# Fitting a helical minibinder to an AlpA family regulator

A protein surface that mixes hydrocarbon with charged groups poses two chemical problems at once. A binder must fit the nonpolar parts closely enough to displace water, yet leave each charge either solvated or paired. Here that surface belongs to an AlpA family transcriptional regulator from Victivallis, and the candidate partner is a 91-residue minibinder.

Target sequence: MIQPKTLDTLIQLATPLVACGALEQSELDELKVAVRQSKEDEGPKFPRLVRIQEAADYLGVSKKAIHDYIKDGKLKRIKFGHRSARITADSIAQFLQDSQK

Starting binder sequence: SEDDEEIELIIKILKFLYKKFKDALKKLKKGKGKKRKAIKALLKALIDFFKKLEDQVAKENKELAKIVGAYAKKMEKEVKAALKKADKDDS

Computed backbone of the complex, before any changes:
């Protein structure tokens, strides 16, 4: 089984090439995206969190609708203090799956 | 399987990075003084990263480790050859 750290080492291989000008930064960014996509296929290791506005923009609804979904238990909120609330990416994904059924 | 897809991705990335290494060799041959020394150091670091990758992969997939090791050996030979030519040009 290929470990995630092996993919990180591949990205480290590109760093000297960028430094010497043989590899463009945009090409390195593309490699990082490809590696990140492969890691995401293995499942999340840390919960990803999204701001309330970002969740609203992504779902195409108002902030009020997001709060209603949280109240109904359809989205999961984590609060970090007075004004720092976030939605778990997993709950957004589950919400979309449930909506498509 | 998932292992085959990830191995194929890694091999594609290795091939791509090797092509870029060849571009860096051209810069090494054209560079002089401090710039050449900087490029030399970067290429040695790259080879060291390939050897580190080989060691990591050897625990996971011996066939992939052989491929990585072959790249590392090839790159070392090419850097040594480029440095020999660069020394002549500096003389």
């Amino acid at each position: 089984m290929i470990q995630p750290k092996t993919l990180d080492t591949l990205i480290q291989l590109a760093t000297p090439l960028v430094a010497c000008g043989a590899l463009e930064q945009s090409e390195l960014d593309e490699l990082k995206v490809a590696v990140r996509q492969s890691k995401e296929d293995e499942g999340p290791k840390f919960p990803r969190l999204v701001r309330i506005q970002e969740a609203a923009d992504y779902l195409g609804v108002s902030k009020k609708a997001i709060h209603d979904y949280i109240k109904d238990g359809k989205l999961k909120r984590i609060k970090f203090g007075h004004r720092s609330a976030r939605i778990t990416a997993d709950s957004i994904a589950q919400f979309l799956q449930d909506s498509q059924k | 399987s998932e292992d085959d897809e990830e191995i194929e991705l890694i091999i594609k990335i290795l091939k791509f990075l090797y092509k870029k290494f060849k571009d860096a060799l051209k810069k090494l041959k054209k560079g002089k003084g401090k710039k050449r020394k900087a490029i030399k150091a970067l290429l040695k670091a790259l080879i060291d990263f390939f050897k580190k990758l080989e060691d990591q992969v050897a625990k996971e997939n011996k066939e992939l480790a052989k491929i990585v090791g072959a790249y590392a050996k090839k790159m070392e030979k090419e850097v040594k050859a480029a440095l020999k030519k660069a020394d002549k040009d500096d003389s």

Every structure and every verdict on binding is computed, not measured. Each variant is made from, and compared with, the best design so far, called the reference. All changes are in the binder.

## 1. L42W and N61L

Leu42 in the binder's second helix becomes a bulky tryptophan, and Asn61 in a loop becomes leucine. Neither has known partners, because the starting design cannot be placed reliably on the target.

The variant is disfavored by the calculation. It too lacks a dependable binding arrangement, so contacts cannot explain the decline.

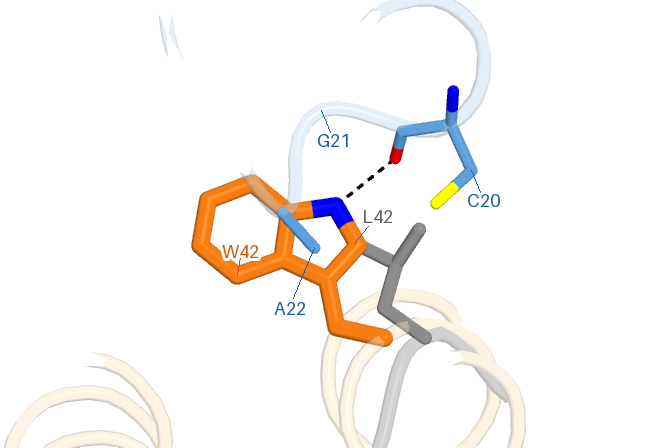
L42W near target Cys20, Gly21 and Ala22, with the old binder laid onto the new pose; the old side chain is gray, the new one orange and target residues blue. The close-ups each come from a single predicted structure, whose polar contacts are dashed; a bond that most other predictions lack is treated as absent in the text.

## 2. E6K and L9F

In the first helix, binder Glu6 reverses its charge and Leu9 becomes aromatic. Their original contacts are likewise undefined.

The calculation strongly favors this pair, which becomes the reference. Binder Lys6 lies against target Ile2 and forms a salt bridge with Glu42, while binder Phe9 nestles among target Leu7, Leu10, Ala34, Val35 and Ser38. A ring in a largely nonpolar pocket and a nearby charge pair plausibly fix the binder's orientation, although their contributions cannot be separated here.

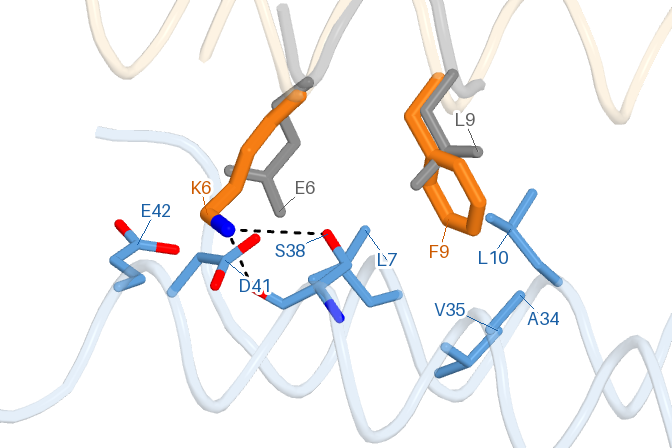
E6K and L9F with target Leu7, Leu10, Ala34, Val35, Ser38, Asp41 and Glu42.

## 3. K27R and F50Y

Binder Lys27, in the first helix, rests against target Gly21. Binder Phe50, in the second, meets target Leu13.

The calculation is essentially indifferent, and the reference stands. Both contacts persist and Arg27 adds a hydrogen bond to the Gly21 backbone, while binder Phe16 loses target Glu27. Keeping the positive charge and the aromatic ring probably preserves what these positions supply.

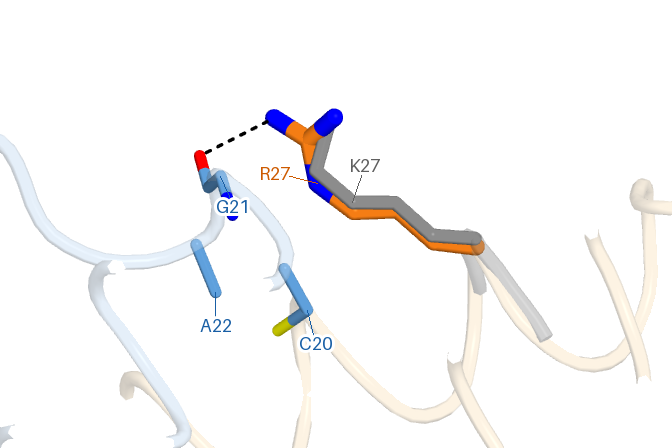
K27R beside target Cys20, Gly21 and Ala22.

## 4. E2Q and I10D

One change neutralizes binder Glu2, which sits near the like charge of target Glu42. The other puts an acid at binder Ile10, a first-helix residue touching target Leu7 and Leu10.

This variant is heavily disfavored and no longer docks convincingly. The likely cause is the cost of pressing a carboxylate against two leucines, which would outweigh any relief of repulsion at position 2.

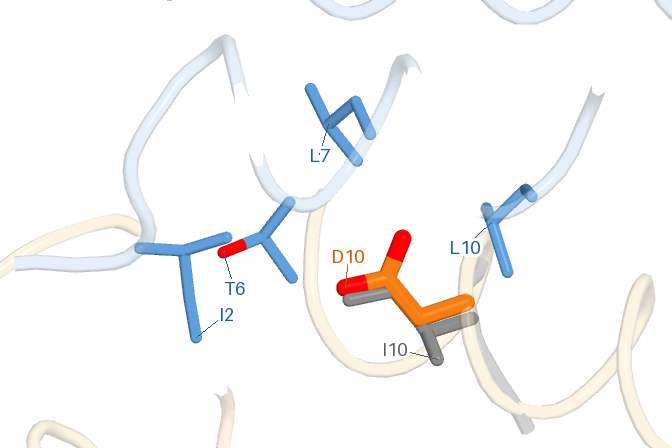
I10D, with the variant laid onto the earlier design's pose, near target Ile2, Thr6, Leu7 and Leu10.

## 5. E5R and K19R

Arginine replaces both Glu5 and Lys19 in the binder's first helix. Neither original residue has a consistent partner on the target.

The result is favored by the calculation, and both changes are carried forward. Binder Arg5 forms a salt bridge with target Asp41 and a hydrogen bond to the Gly43 backbone, despite the nearby positive charge of target Lys45. Binder Lys6 also gains target Leu7. Since Arg19 makes no lasting contact, the new charge pair is the likelier source of the gain.

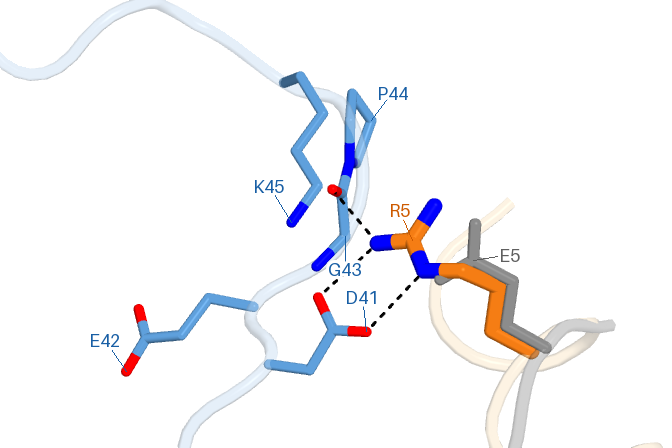
E5R alongside the target segment from Asp41 to Lys45.

## 6. F9M and L46V

Flexible methionine replaces binder Phe9 in its pocket. In the second helix, valine shortens Leu46, which covers target Leu13, Pro16 and Leu17.

The calculation disfavors the combination by a wide margin. Met9 retains only target Ser38, and Val46 no longer reaches target Leu13. Other contacts shift, with binder Ala45 and Lys52 gaining partners while Asp3, Lys6 and Leu53 lose some. Poorer filling of both nonpolar sites probably accounts for the loss.

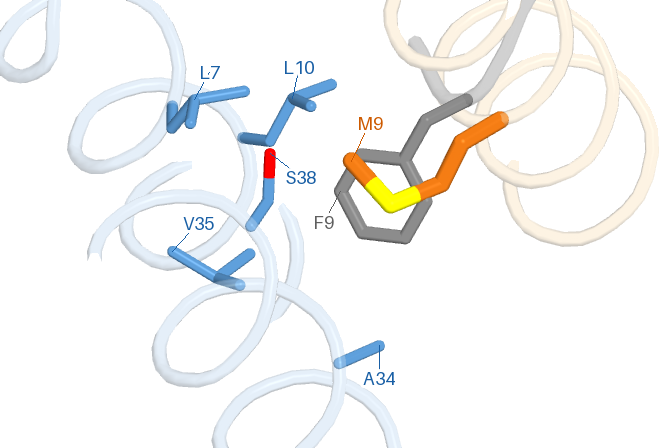
F9M among target Leu7, Leu10, Ala34, Val35 and Ser38.

## 7. F9T and F49S

Two binder rings give way to small hydroxyl-bearing side chains: Phe9 in the pocket, and Phe49, which extends from the second helix across target Gln12, Leu13 and Pro16.

The variant is strongly disfavored. Thr9 merely grazes target Ser38, and Ser49 scarcely reaches target Leu13. Binder Gln56 gains a hydrogen bond to target Thr6, but binder Lys52 loses its bond to target Gln12. Such short, polar groups presumably cannot replace the surface that the rings bury.

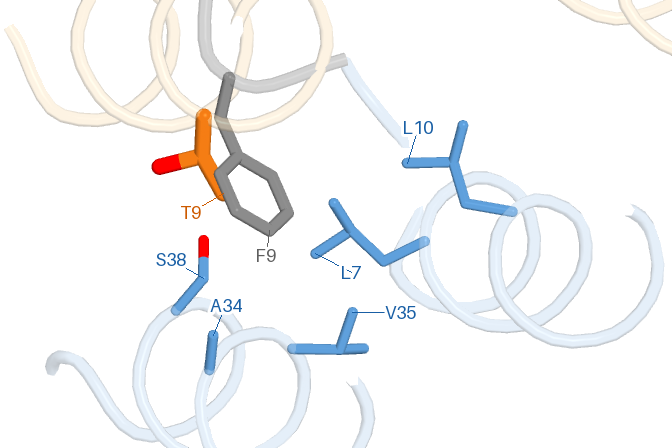
F9T with target Leu7, Leu10, Ala34, Val35 and Ser38.

## 8. E2K and L53I

Binder Glu2, lying against target Glu42, becomes positive. Binder Leu53, a second-helix residue touching target Thr9 and Leu13, becomes its isomer isoleucine.

These changes are sharply disfavored by the calculation. Lys2 finds no stable partner, and Ile53 switches to target Leu10. Binder Arg5 loses its salt bridge, while Lys6 and Phe9 lose target Leu7 and Leu10, respectively. Branching closer to the backbone may shift the fit, or another positive charge may disturb the first helix.

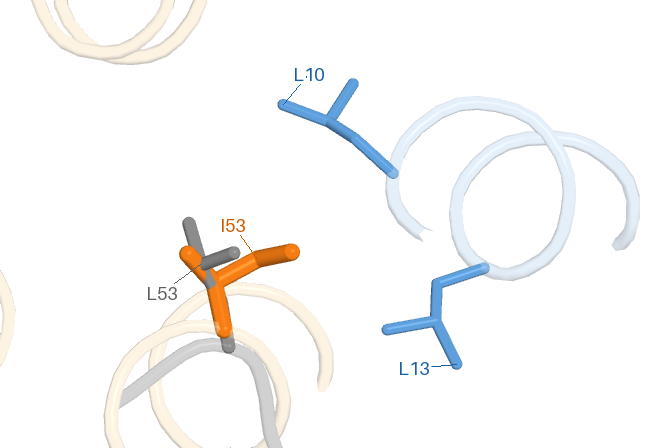
L53I near target Leu10 and Leu13, with the old binder laid onto the new pose.

## 9. E2G and D3N

Two acids are removed from the start of the first helix. Binder Glu2 contacts target Glu42, and binder Asp3 hydrogen-bonds to the backbone of target Met1 and Ile2.

Favored by the calculation, this variant becomes the reference. Gly2 only brushes target Gly43, while Asn3 stays against target Met1 and keeps the bond to Ile2. The contacts offer no clear gain, but less negative charge near target Asp41 and Glu42 is a reasonable explanation.

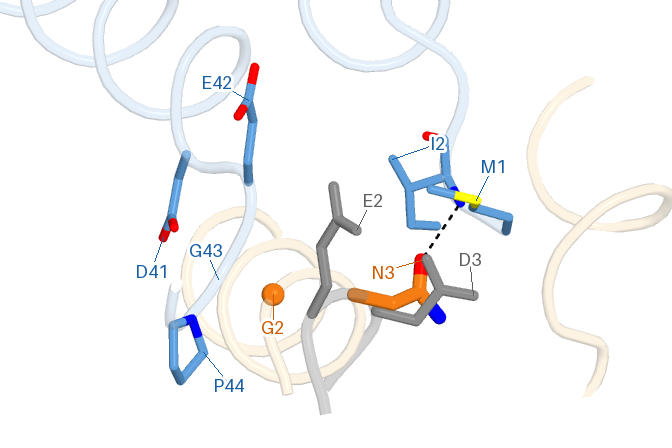
E2G and D3N with target Met1, Ile2 and Asp41 through Pro44.

## 10. G2A and I39T

Binder Gly2, in marginal contact with target Gly43, gains a methyl group. Threonine replaces Ile39, a second-helix residue with no regular target partner.

The variant is neither favored nor disfavored, and is not kept. Ala2 reaches target Asp41 and Glu42, while Thr39 remains unengaged. A methyl group probably has little to offer an acidic loop.

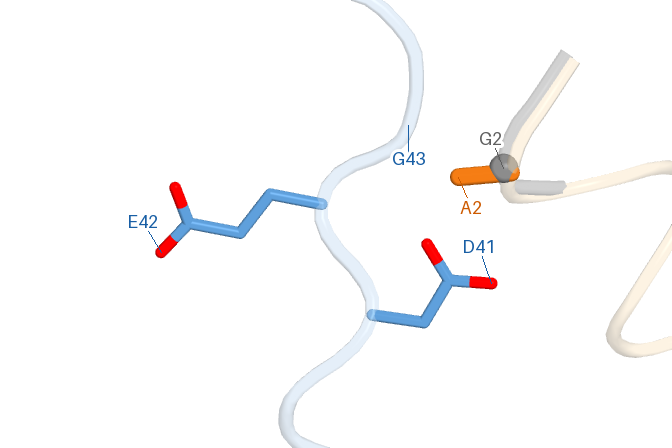
G2A next to target Asp41, Glu42 and Gly43.

## 11. D23K and E60D

Binder Asp23, in the first helix, lightly touches target Ala22 and now reverses charge. Binder Glu60, in the second, is shortened by one carbon. It originally lies along target Met1, Ile2, Gln3 and Thr6, hydrogen-bonding to the Gln3 backbone and to Thr6.

The calculation strongly disfavors the result. Lys23 settles against target Ala22, but Asp60 keeps only target Met1. Binder Arg5 loses its salt bridge, and Leu53 leaves target Leu13. The charge reversal, the shorter reach or their combination could be responsible.

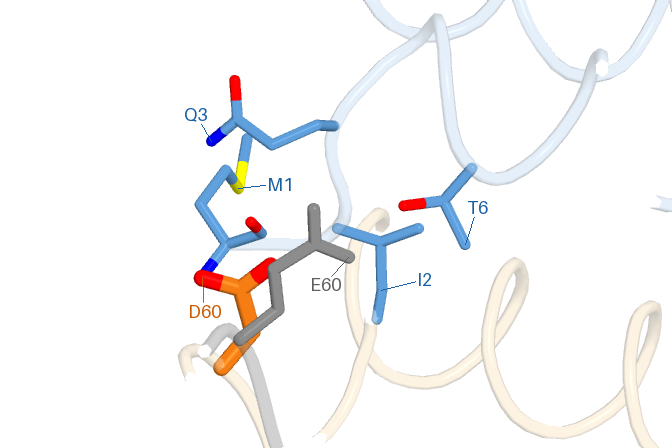
E60D beside target Met1, Ile2, Gln3 and Thr6.

## 12. G2A and E60D

The same shortening of binder Glu60, which holds the target's amino-terminal segment, now accompanies alanine in place of Gly2, which skims target Gly43.

This time the calculation shows no real preference, and the reference stays. Asp60 hydrogen-bonds to the backbone of target Met1, Ala2 meets target Asp41 and Glu42, and the Arg5 salt bridge survives. Aspartate is therefore tolerable in this setting. Suspicion for variant 11 shifts toward D23K, although Ala2 could be compensating here.

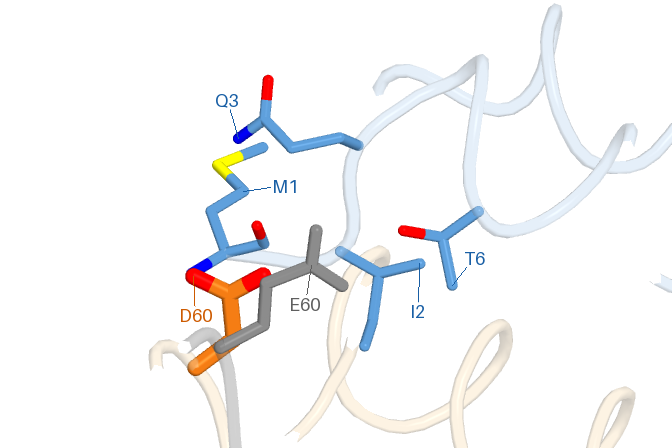
E60D with target Met1, Ile2, Gln3 and Thr6.

## 13. F9L and A45Q

The binder's pocket residue Phe9 reverts to leucine. Glutamine replaces Ala45, which just reaches target Pro16 from the second helix.

The pair is disfavored. Leu9 touches only target Ala34, while Gln45 lies against Pro16. Binder Leu14 and Phe16 pick up target Leu10 and Leu31, respectively, but these additions apparently cannot offset an underfilled pocket.

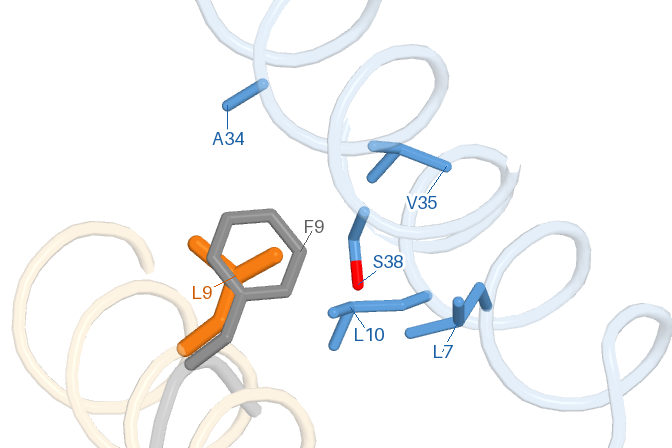
F9L among target Leu7, Leu10, Ala34, Val35 and Ser38.

## 14. K27L and E60W

Two charged binder residues become hydrophobic: Lys27, beside target Gly21, and Glu60, hydrogen-bonded to target Gln3 and Thr6.

The calculation heavily disfavors this variant and finds no reliable placement for it. Tryptophan may crowd the target's amino terminus, and it cannot accept hydrogen bonds as a carboxylate does. A contribution from Leu27 cannot be excluded.

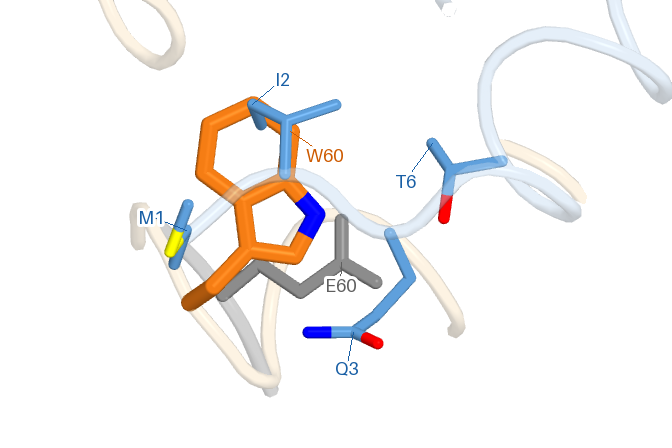
E60W, with the variant laid onto the earlier design's pose, near target Met1, Ile2, Gln3 and Thr6.

## 15. R5Y and F9L

Tyrosine replaces binder Arg5, the partner of target Asp41, and leucine again replaces Phe9 in the pocket.

Together they are strongly disfavored. Tyr5 makes only glancing contact with target Ser38 and Asp41, and Leu9 again keeps just target Ala34. The decline is steeper than in variant 13, which shares F9L, suggesting that losing the salt bridge carries its own cost.

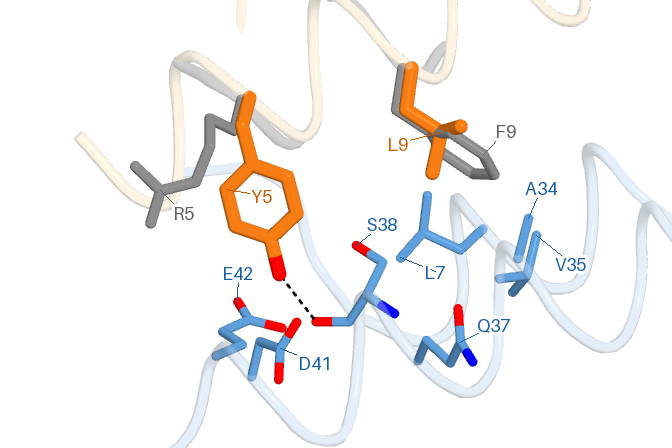
R5Y and F9L with target Leu7, Ala34, Val35, Gln37, Ser38, Asp41 and Glu42.

## 16. R5P and K52S

Proline takes the place of binder Arg5, which pairs with target Asp41. Serine replaces Lys52, a second-helix residue hydrogen-bonded to target Gln12.

By a large margin, the variant is disfavored. Neither new residue holds on to the target, and binder Asn3 loses target Met1 and Ile2. Beyond removing polar links, the changes may distort the start of the first helix, since proline constrains the backbone and lacks an amide hydrogen.

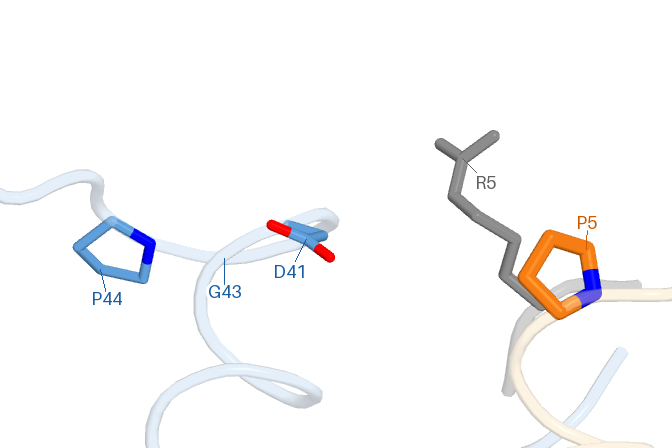
R5P near target Asp41, Gly43 and Pro44.

## 17. L14A and L17I

Two leucines change in the binder's first helix. Leu14 hardly reaches target Leu13, whereas binder Leu17 sits against target Leu13, Ala14 and Leu17.

The calculation rates the variant about level with the reference, which is retained. Binder Ala14 has no persistent contact, and Ile17 keeps the same partners. Position 14 seems peripheral, while position 17 appears to accept either branched shape.

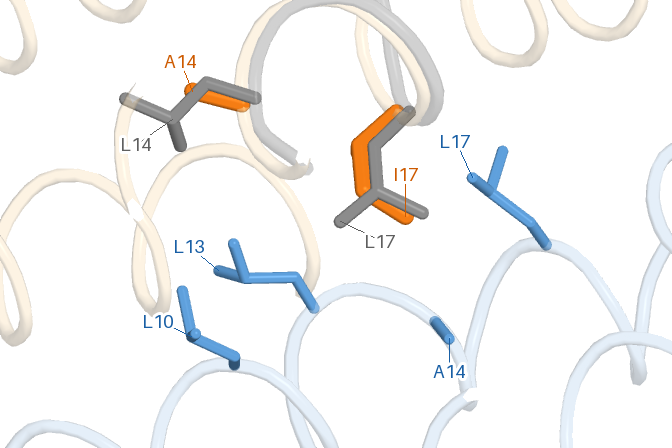
L14A and L17I facing target Leu10, Leu13, Ala14 and Leu17.

## What the target asks of a binder

The best design is variant 9, which carries E2G, D3N, E5R, E6K, L9F and K19R. It is strongly favored over the starting design, and its interface is predicted with confidence.

Final binder sequence: SGNDRKIEFIIKILKFLYRKFKDALKKLKKGKGKKRKAIKALLKALIDFFKKLEDQVAKENKELAKIVGAYAKKMEKEVKAALKKADKDDS

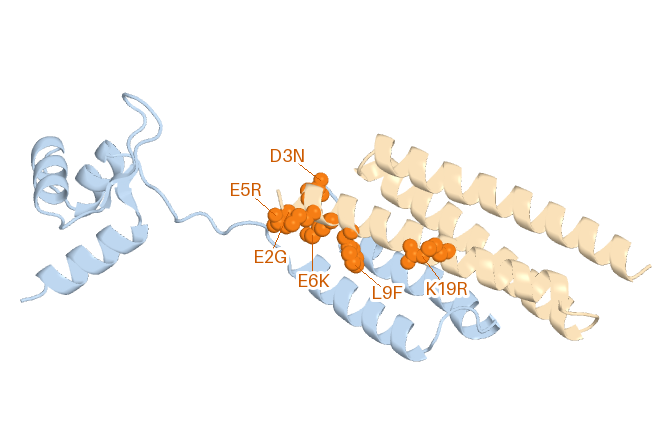
The final complex, with the target pale blue, the binder pale orange and side chains that differ from the start as orange spheres.

The predictions favor a nonpolar core spread over two binder helices. Phenylalanine at position 9 spans the target pocket formed by Leu7, Leu10, Ala34, Val35 and Ser38. Every variant that replaces it fares worse, though each also carries a second change. Binder Ile10, Ile13 and Leu17 continue this surface, and binder Leu42, Leu46, Phe49, Phe50 and Leu53 cover the target helix around Leu13 and Pro16.

At the edges, the predictions favor matched polar groups: arginine at binder position 5 for target Asp41, lysine at position 6 near the same acidic loop, and neutral residues at positions 2 and 3. A carboxylate at position 60 engages the target's amino terminus, with glutamate the safer choice.

The calculations argue against shrinking the core rings, placing a charge at position 10, removing Arg5, or making both edge positions 27 and 60 hydrophobic. Even conservative changes need individual attention: the variant with isoleucine at position 17 holds level, whereas the one with isoleucine at position 53, alongside E2K, is strongly disfavored.